# Designing a minibinder for an iron-sulfur cluster biosynthesis protein

The target is an iron-sulfur cluster biosynthesis protein from Actinospicaceae.

Target sequence: MLALTDTAVGVIHDLTTQPGLPDGTGLRIAPQAGDNGVGPAFALSLSQAPQAADEVIETADTRVYLEPGVAQQLDDKVLDAHIDEQGEIAFLISQQQPPHTPWQGE

Starting binder: SRKFKSGNTAEIWEDKKGVGANLITKNGIILLRAYKKGYQFLPPFYTTKEERKEFKEVAEEFLKKVKDKKIKKRLERKINKEFPNQ

In silico complex, binder last:
């Protein structure tokens, strides 16, 4: 199951709980359209509800919806967030590290 | 809040962290957020030409409330890249 950092949870919560948004709004992760091998493999958007086959991750009033193929690809990954040098909130996907393996970095 | 003739709805709002806006359509949610030192623009996977026009109106009003000129310019640039029709 995809793990979320505390930072990612906080960012997603702020973006998904804005005034006027329906209850159940979450961040949806799906395959990137136009699979040309350049750029990110996944696309992020807000969704009012999960699609019928989506995997649902719910923590601290924060919801992430994973397209089923994406859910399989991200099963051993971590979703993190940070503000980049341009000021844009960027989401990052990285490998979960086993407890017995020395850290290799971020 | 605003309701368009299409039935789509929009909110522009402020809090102590900054400003935000959204447009809710049958096809998804388009979201803008500006903090003091950060921003986010999240379009849905698909938008119609009408939804893009409605969103451009919402974005114009939202951008008037963004006080940081760097954030405002960067958001304008990103919005225009995603929705390039005048």
């Amino acid at each position: 199951m995809l793990a979320l950092t505390d930072t990612a949870v906080g960012v997603i919560h702020d973006l998904t709980t804005q005034p006027g948004l329906p209850d159940g709004t979450g961040l949806r992760i799906a395959p990137q359209a136009g699979d040309n091998g350049v750029g990110p493999a996944f696309a992020l958007s807000l969704s009012q509800a999960p699609q019928a086959a989506d995997e649902v991750i719910e923590t601290a009033d924060t919801r992430v919806y994973l397209e089923p193929g994406v859910a399989q690809q991200l099963d051993d990954k971590v979703l993190d967030a940070h503000i980049d040098e341009q000021g844009e909130i960027a989401f990052l996907i990285s490998q979960q590290q086993p407890p017995h393996t020395p850290w290799q970095g971020e | 809040s605003r309701k368009f003739k299409s039935g789509n709805t929009a909110e522009i709002w402020e809090d102590k962290k900054g400003v935000g806006a959204n447009l809710i359509t049958k096809n998804g949610i388009i979201l803008l957020r500006a903090y003091k030192k950060g921003y986010q623009f999240l379009p849905p996977f698909y938008t119609t030409k009408e939804e893009r026009k409605e969103f451009k109106e919402v974005a114009e009003e939202f951008l008037k409330k963004v006080k940081d000129k760097k954030i405002k310019k960067r958001l304008e640039r990103k919005i225009n890249k995603e929705f390039p029709n005048q």

All structures and binding outcomes here are computed, not measured.

## The binder's sheet and loops

Do Ile24 to Thr and Lys37 to Asn make the binder stickier? Ile24, in strand 3, rests against target Leu21; loop residue Lys37 grazes target Ile83 and Gly87.

Prediction: No, about equally sticky, so the starting design remains the current lead. Thr24 only brushes target Leu21 and Gln48, and Asn37 stays peripheral, suggesting that neither original side chain is essential.

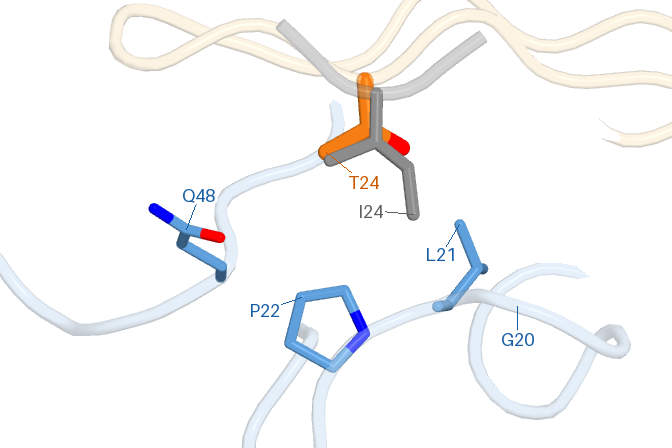
Ile24 to Thr near target Leu21 and Gln48, with the old side chain gray, the new orange and target residues blue. In every panel, a dashed line is a polar contact in that particular model; the discussion ignores those that don't recur across predictions.

With Tyr39 to Val and Arg74 to Lys, is binding expected to hold, rise or fall? Tyr39, in strand 5, pairs its backbone with target Gly87 and Ile89; Arg74, in helix 2, hydrogen-bonds to target Gln86's backbone.

Prediction: Likely to fall. Lys74 bonds to target Gln86 and Glu88, but Val39 loses the backbone pairing, which may outweigh those contacts.

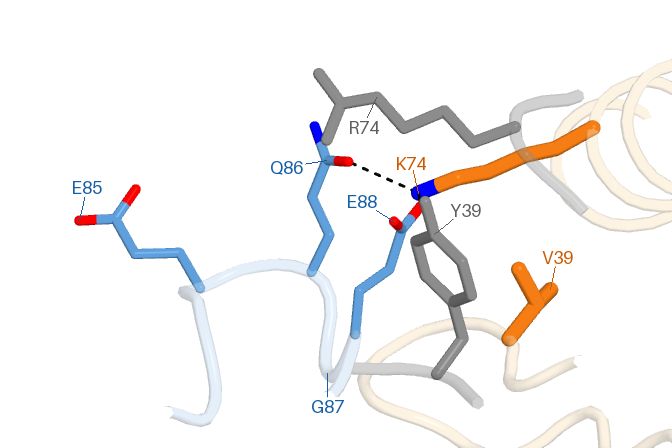
Tyr39 to Val and Arg74 to Lys near target Gln86 through Glu88.

What's the binding verdict on Pro43 to Ile and Phe45 to Gln? In this binder loop, Pro43 skims target Leu44 and Ser45, while Phe45 lies against target Ala43 and Ser45.

Prediction: Indifferent, with no real change. Ile43 stays marginal and Gln45 merely brushes target Pro31 through Ala33, so the aromatic ring seems dispensable.

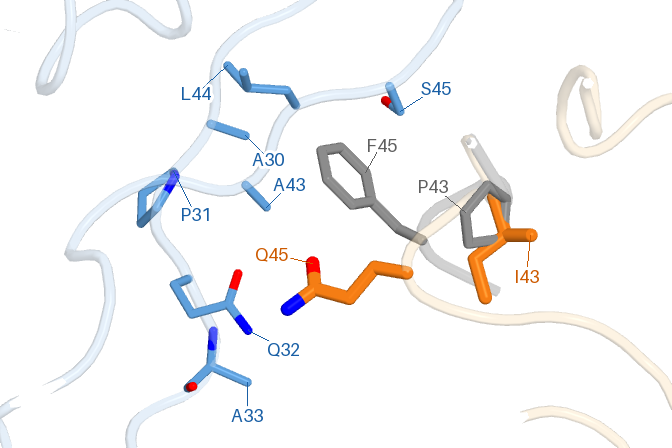
Pro43 to Ile and Phe45 to Gln near target Ala33, Ala43 and Ser45.

True or false: Trp13 to Phe with Tyr39 to Val costs binding. Trp13, in strand 2, covers target Gln18 and Pro19; Tyr39 lies along target Gly87 through Ile89.

Prediction: True, much binding is lost. The candidate cannot be placed reliably on the target, so contacts offer no explanation.

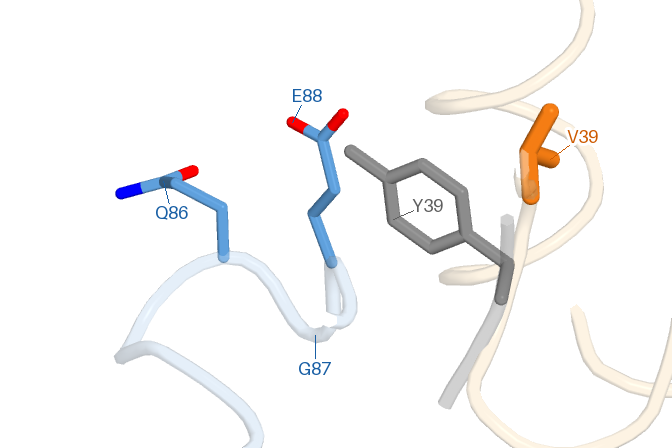
Tyr39 to Val near target Gln86 through Glu88, with the candidate laid onto the earlier pose.

Does binding go down after Leu31 to Phe, Tyr39 to Phe and Lys78 to Gln? Leu31, in strand 4, meets target Leu15, Gln18 and Leu46. Tyr39 leans on target Glu88, with which Lys78, in helix 2, forms a salt bridge.

Prediction: Yes, sharply. The pose is uncertain, so crowding by Phe31 and loss of the charge pair are only possible causes.

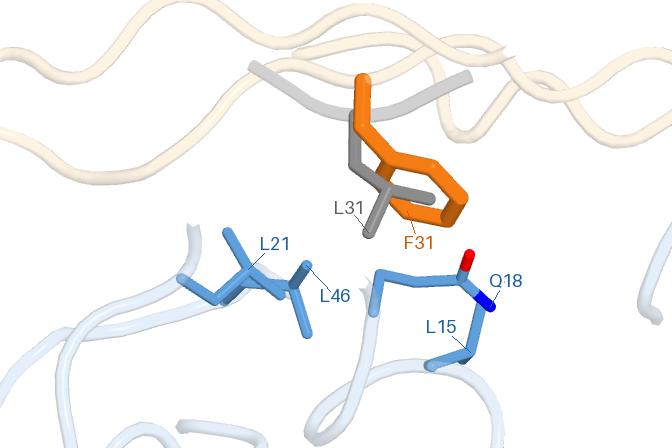
Leu31 to Phe near target Leu15, Gln18 and Leu46.

Does the binder attach better after Arg33 to His and Tyr39 to Asn? Arg33, in strand 4, salt-bridges target Asp14 and touches target Leu15; Tyr39 pairs with the target strand at Gly87.

Prediction: No, it attaches less well. The pose changes, putting His33 against target Gln18 and Leu21 and bonding Asn39 to that same glutamine. Losing both original anchors may let the binder shift.

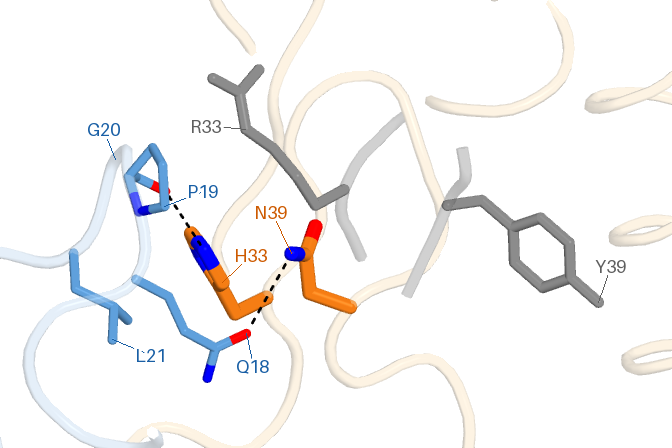
Arg33 to His and Tyr39 to Asn near target Gln18 and Leu21, with the old binder laid onto the new pose.

## Around target Leu15

Do Asn22 to Ala and Gln40 to Met make the binder stickier? Asn22, in strand 3, hydrogen-bonds to target Pro19's backbone. Gln40, in strand 5, touches target Leu15 and Ile89, bonding to the latter's backbone.

Prediction: Yes, stickier, and this candidate becomes the current lead. Both hydrogen bonds disappear, but Met40 nestles against target Leu15, Ile89 and Phe91. A nonpolar side chain plausibly suits this greasy patch, though Ala22 may also contribute.

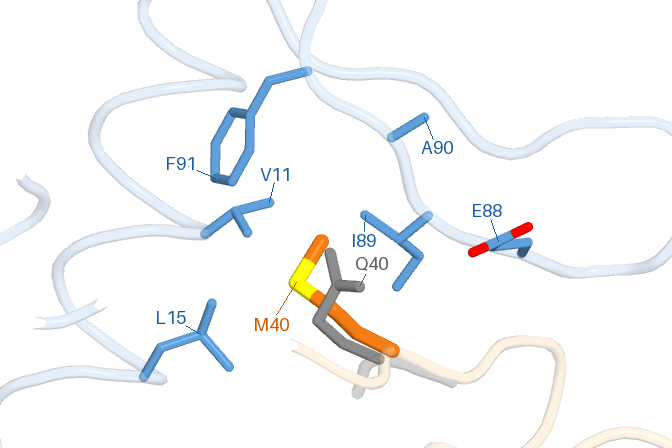
Gln40 to Met near target Leu15, Ile89 and Phe91.

Should a candidate with Lys17 to Asn and Leu31 to Thr keep, gain or lose binding? Loop residue Lys17 salt-bridges target Asp14; Leu31 contacts target Leu15 and Leu46.

Prediction: Likely to keep it, and the current lead stands. Asn17 loses the bridge, while Thr31 still reaches target Leu46. New contacts elsewhere, including binder Pro43's backbone bond to target Ser45, may compensate.

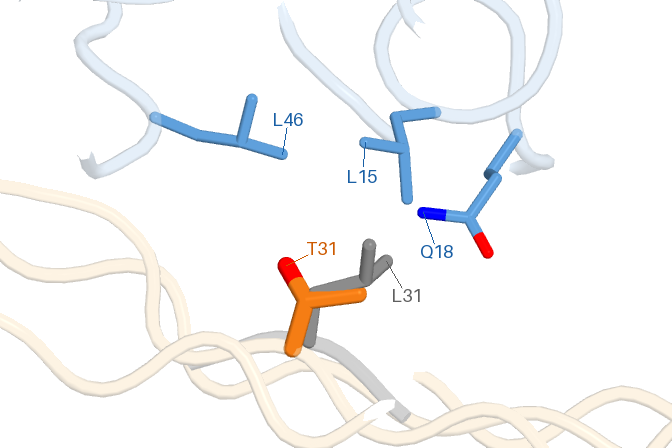
Leu31 to Thr near target Leu15 and Leu46.

What's the verdict on Arg33 to Lys, Met40 to Val and Leu75 to Ile? Arg33 pairs with target Asp14, Met40 covers the target's Leu15 patch, and Leu75, in helix 2, makes no lasting target contact.

Prediction: Favorable, with stronger binding, and all three mutations carry forward. Lys33 hydrogen-bonds to target Gln18, and Val40 retains target Leu15 and Ile89. Binder Asp15 no longer sits near target Asp14, possibly easing repulsion, but no single mutation can be credited.

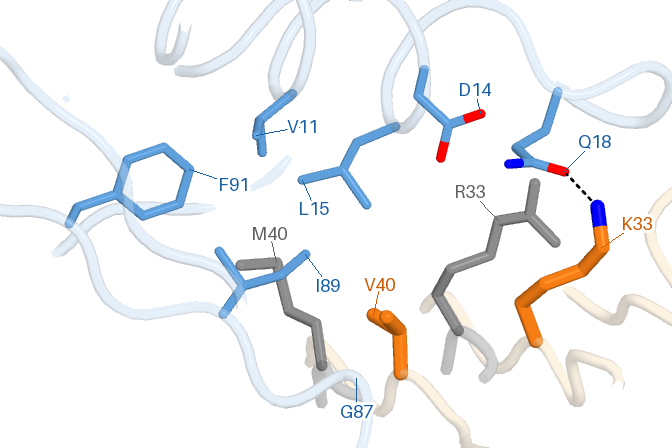
Arg33 to Lys and Met40 to Val near target Leu15, Gln18 and Ile89.

## Target Asp14, Gln18 and the neighboring strands

True or false: Tyr35 to Arg, Tyr39 to Arg and Phe45 to Gln cost binding. Tyr35, in strand 4, hydrogen-bonds to target Asp14. Tyr39 now only skims target Gln86 through Glu88, and Phe45 meets target Gln32 and Ala43.

Prediction: True, and the loss is large. Arg35 and Arg39 salt-bridge target Asp14 and Glu88 respectively, and Gln45 bonds to the target backbone. These exposed polar contacts may not repay the cost of shedding water, and binder Trp13 loses its hydrogen bond to target Gln18.

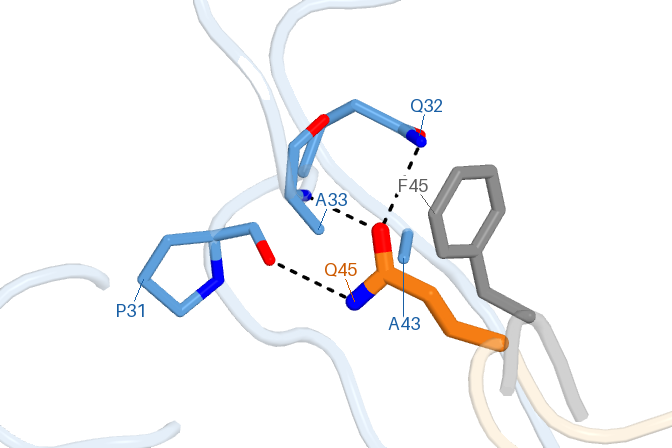
Phe45 to Gln near target Pro31, Gln32 and Ala33.

Does binding drop after Gly28 to Trp and Lys33 to Thr? Both lie in strand 4, where Gly28 grazes target Leu46 and Lys33 bonds to target Gln18.

Prediction: Yes, it drops. Trp28 reaches target Ser45, but the shorter Thr33 scarcely meets target Gln18. Other polar links to target Gln18 and Asp14 also vanish, probably outweighing the added packing.

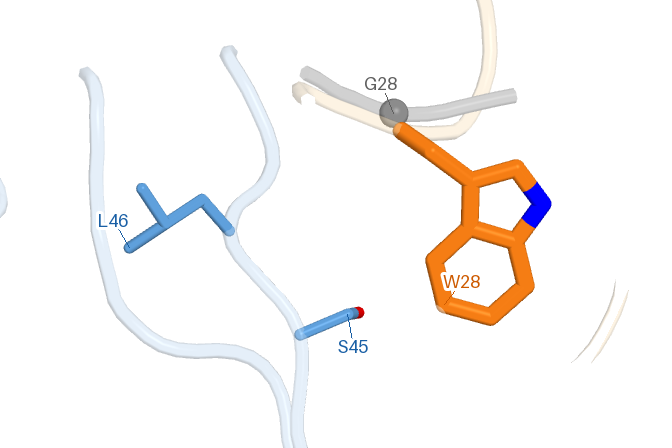
Gly28 to Trp near target Ser45 and Leu46.

Is attachment better after Trp13 to Phe and Leu42 to Ile? Trp13 spans target Gln18 through Gly20, hydrogen-bonding to the glutamine; Leu42, in strand 5, presses on target Leu46.

Prediction: No, it is worse. Phe13 lacks the indole's hydrogen-bond donor and covers only target Gln18, while Ile42 shifts to target Ser45. Either change could be responsible.

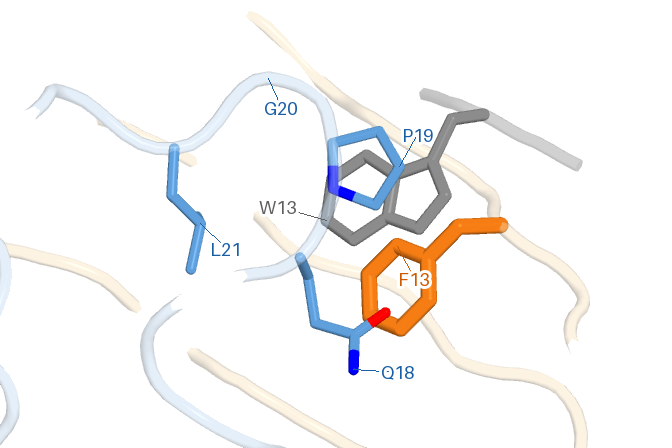
Trp13 to Phe near target Gln18 through Leu21.

Do Val40 to Pro and Tyr46 to Ile make the binder stickier? Val40 sits against target Leu15 and Ile89; loop residue Tyr46 brushes target Ala33.

Prediction: No, far less sticky. Pro40 leaves the hydrophobic patch, and Ile46 finds no stable partner. Proline, lacking a backbone NH, may also distort strand 5.

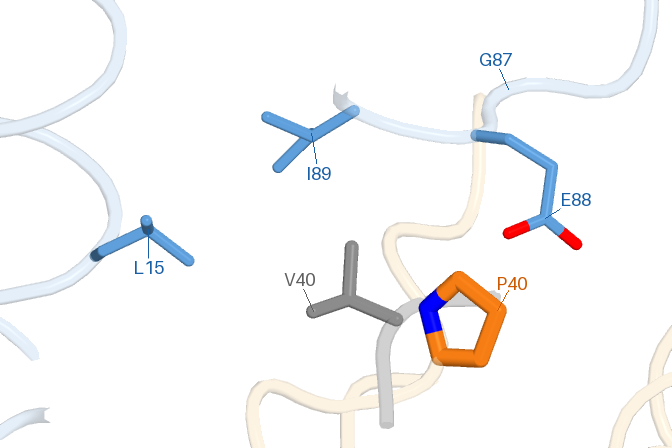
Val40 to Pro near target Leu15 and Ile89.

Is binding kept, gained or lost with Asp15 to Asn, Lys17 to Tyr and Leu42 to Val? Asp15, in strand 2, grazes target Gln18 and Pro19; Lys17 pairs with target Asp14, and Leu42 contacts target Leu46.

Prediction: Much of it is likely lost. Asn15 stays peripheral, Tyr17 drops the salt bridge, and Val42 touches target Leu15, Ser45 and Leu46. Losing that bridge is tolerated with Asn17, so the contacts give no clear explanation.

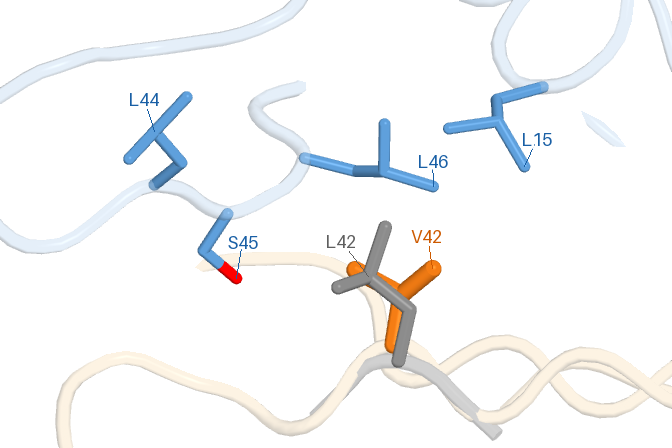
Leu42 to Val near target Leu15, Ser45 and Leu46.

## The edges at target Glu88 and Ala43

What's the binding verdict on Tyr39 to Ser and Phe45 to Pro? Tyr39 lightly touches target Gln86 through Glu88; Phe45 rests on target Gln32 and Ala43.

Prediction: Favorable, with stronger binding, making this the current lead. Ser39 hydrogen-bonds to target Glu88 through both backbone and side chain, Pro45 retains target Ala43, and binder Lys37 bonds to target Glu85's backbone. A compact hydroxyl may fit this edge, and proline may steady the loop.

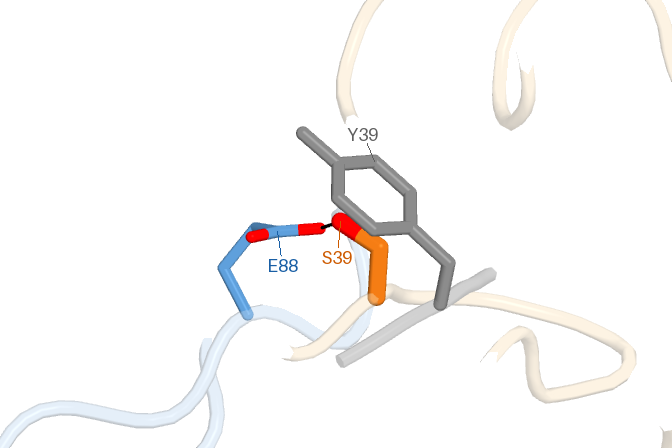
Tyr39 to Ser beside target Glu88.

True or false: Asp15 to Gly, Thr25 to Lys and Pro45 to Leu cost binding. Asp15 skims target Gln18 and Pro19; Thr25, in strand 3, bonds through its backbone to target Gln48; Pro45 touches target Ala43.

Prediction: True, by a wide margin. Gly15 loses contact, Lys25 keeps the backbone bond, and Leu45 adds target Ala30 and Ser45. Glycine may loosen strand 2, and binder Lys37 loses its hydrogen bond, but the cause is unresolved.

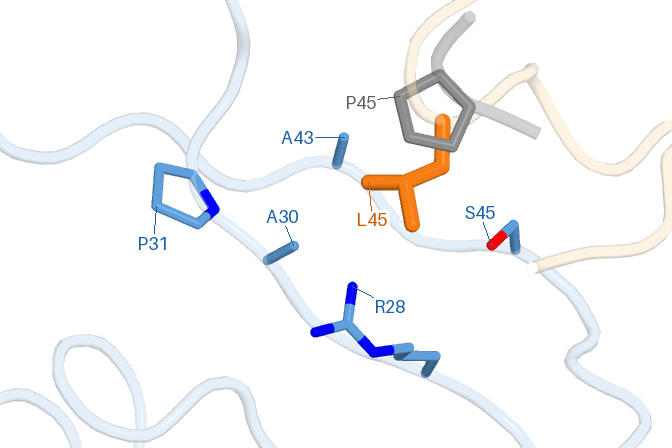
Pro45 to Leu near target Ala30, Ala43 and Ser45.

## The whole interface

The best design, predicted to bind far better than the start and with a confidently modelled interface, carries Asn22 to Ala, Arg33 to Lys, Tyr39 to Ser, Gln40 to Val, Phe45 to Pro and Leu75 to Ile.

Final binder: SRKFKSGNTAEIWEDKKGVGAALITKNGIILLKAYKKGSVFLPPPYTTKEERKEFKEVAEEFLKKVKDKKIKKRIERKINKEFPNQ

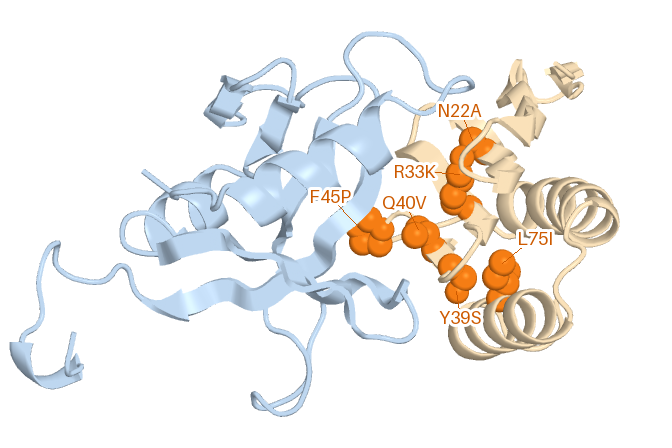
The final complex, with the target pale blue, the binder pale orange and side chains differing from the start as orange spheres.

The predictions favor a nonpolar center, with binder Val40 (or Met40) against target Leu15, and binder Ile29 and Leu42 against target Leu46. Around it they favor polar partners: binder Trp13 and Lys33 for target Gln18, binder Tyr35 for target Asp14, and the binder's small Ser39 and positive Arg74 and Lys78 for target Glu88.

They disfavor binders carrying Phe13, Gly15, Pro40, or Ile or Val at position 42, although each appears only alongside other mutations. Extra bulk or salt bridges bring no predicted gain in the candidates that also lose the bond between binder Trp13 and target Gln18.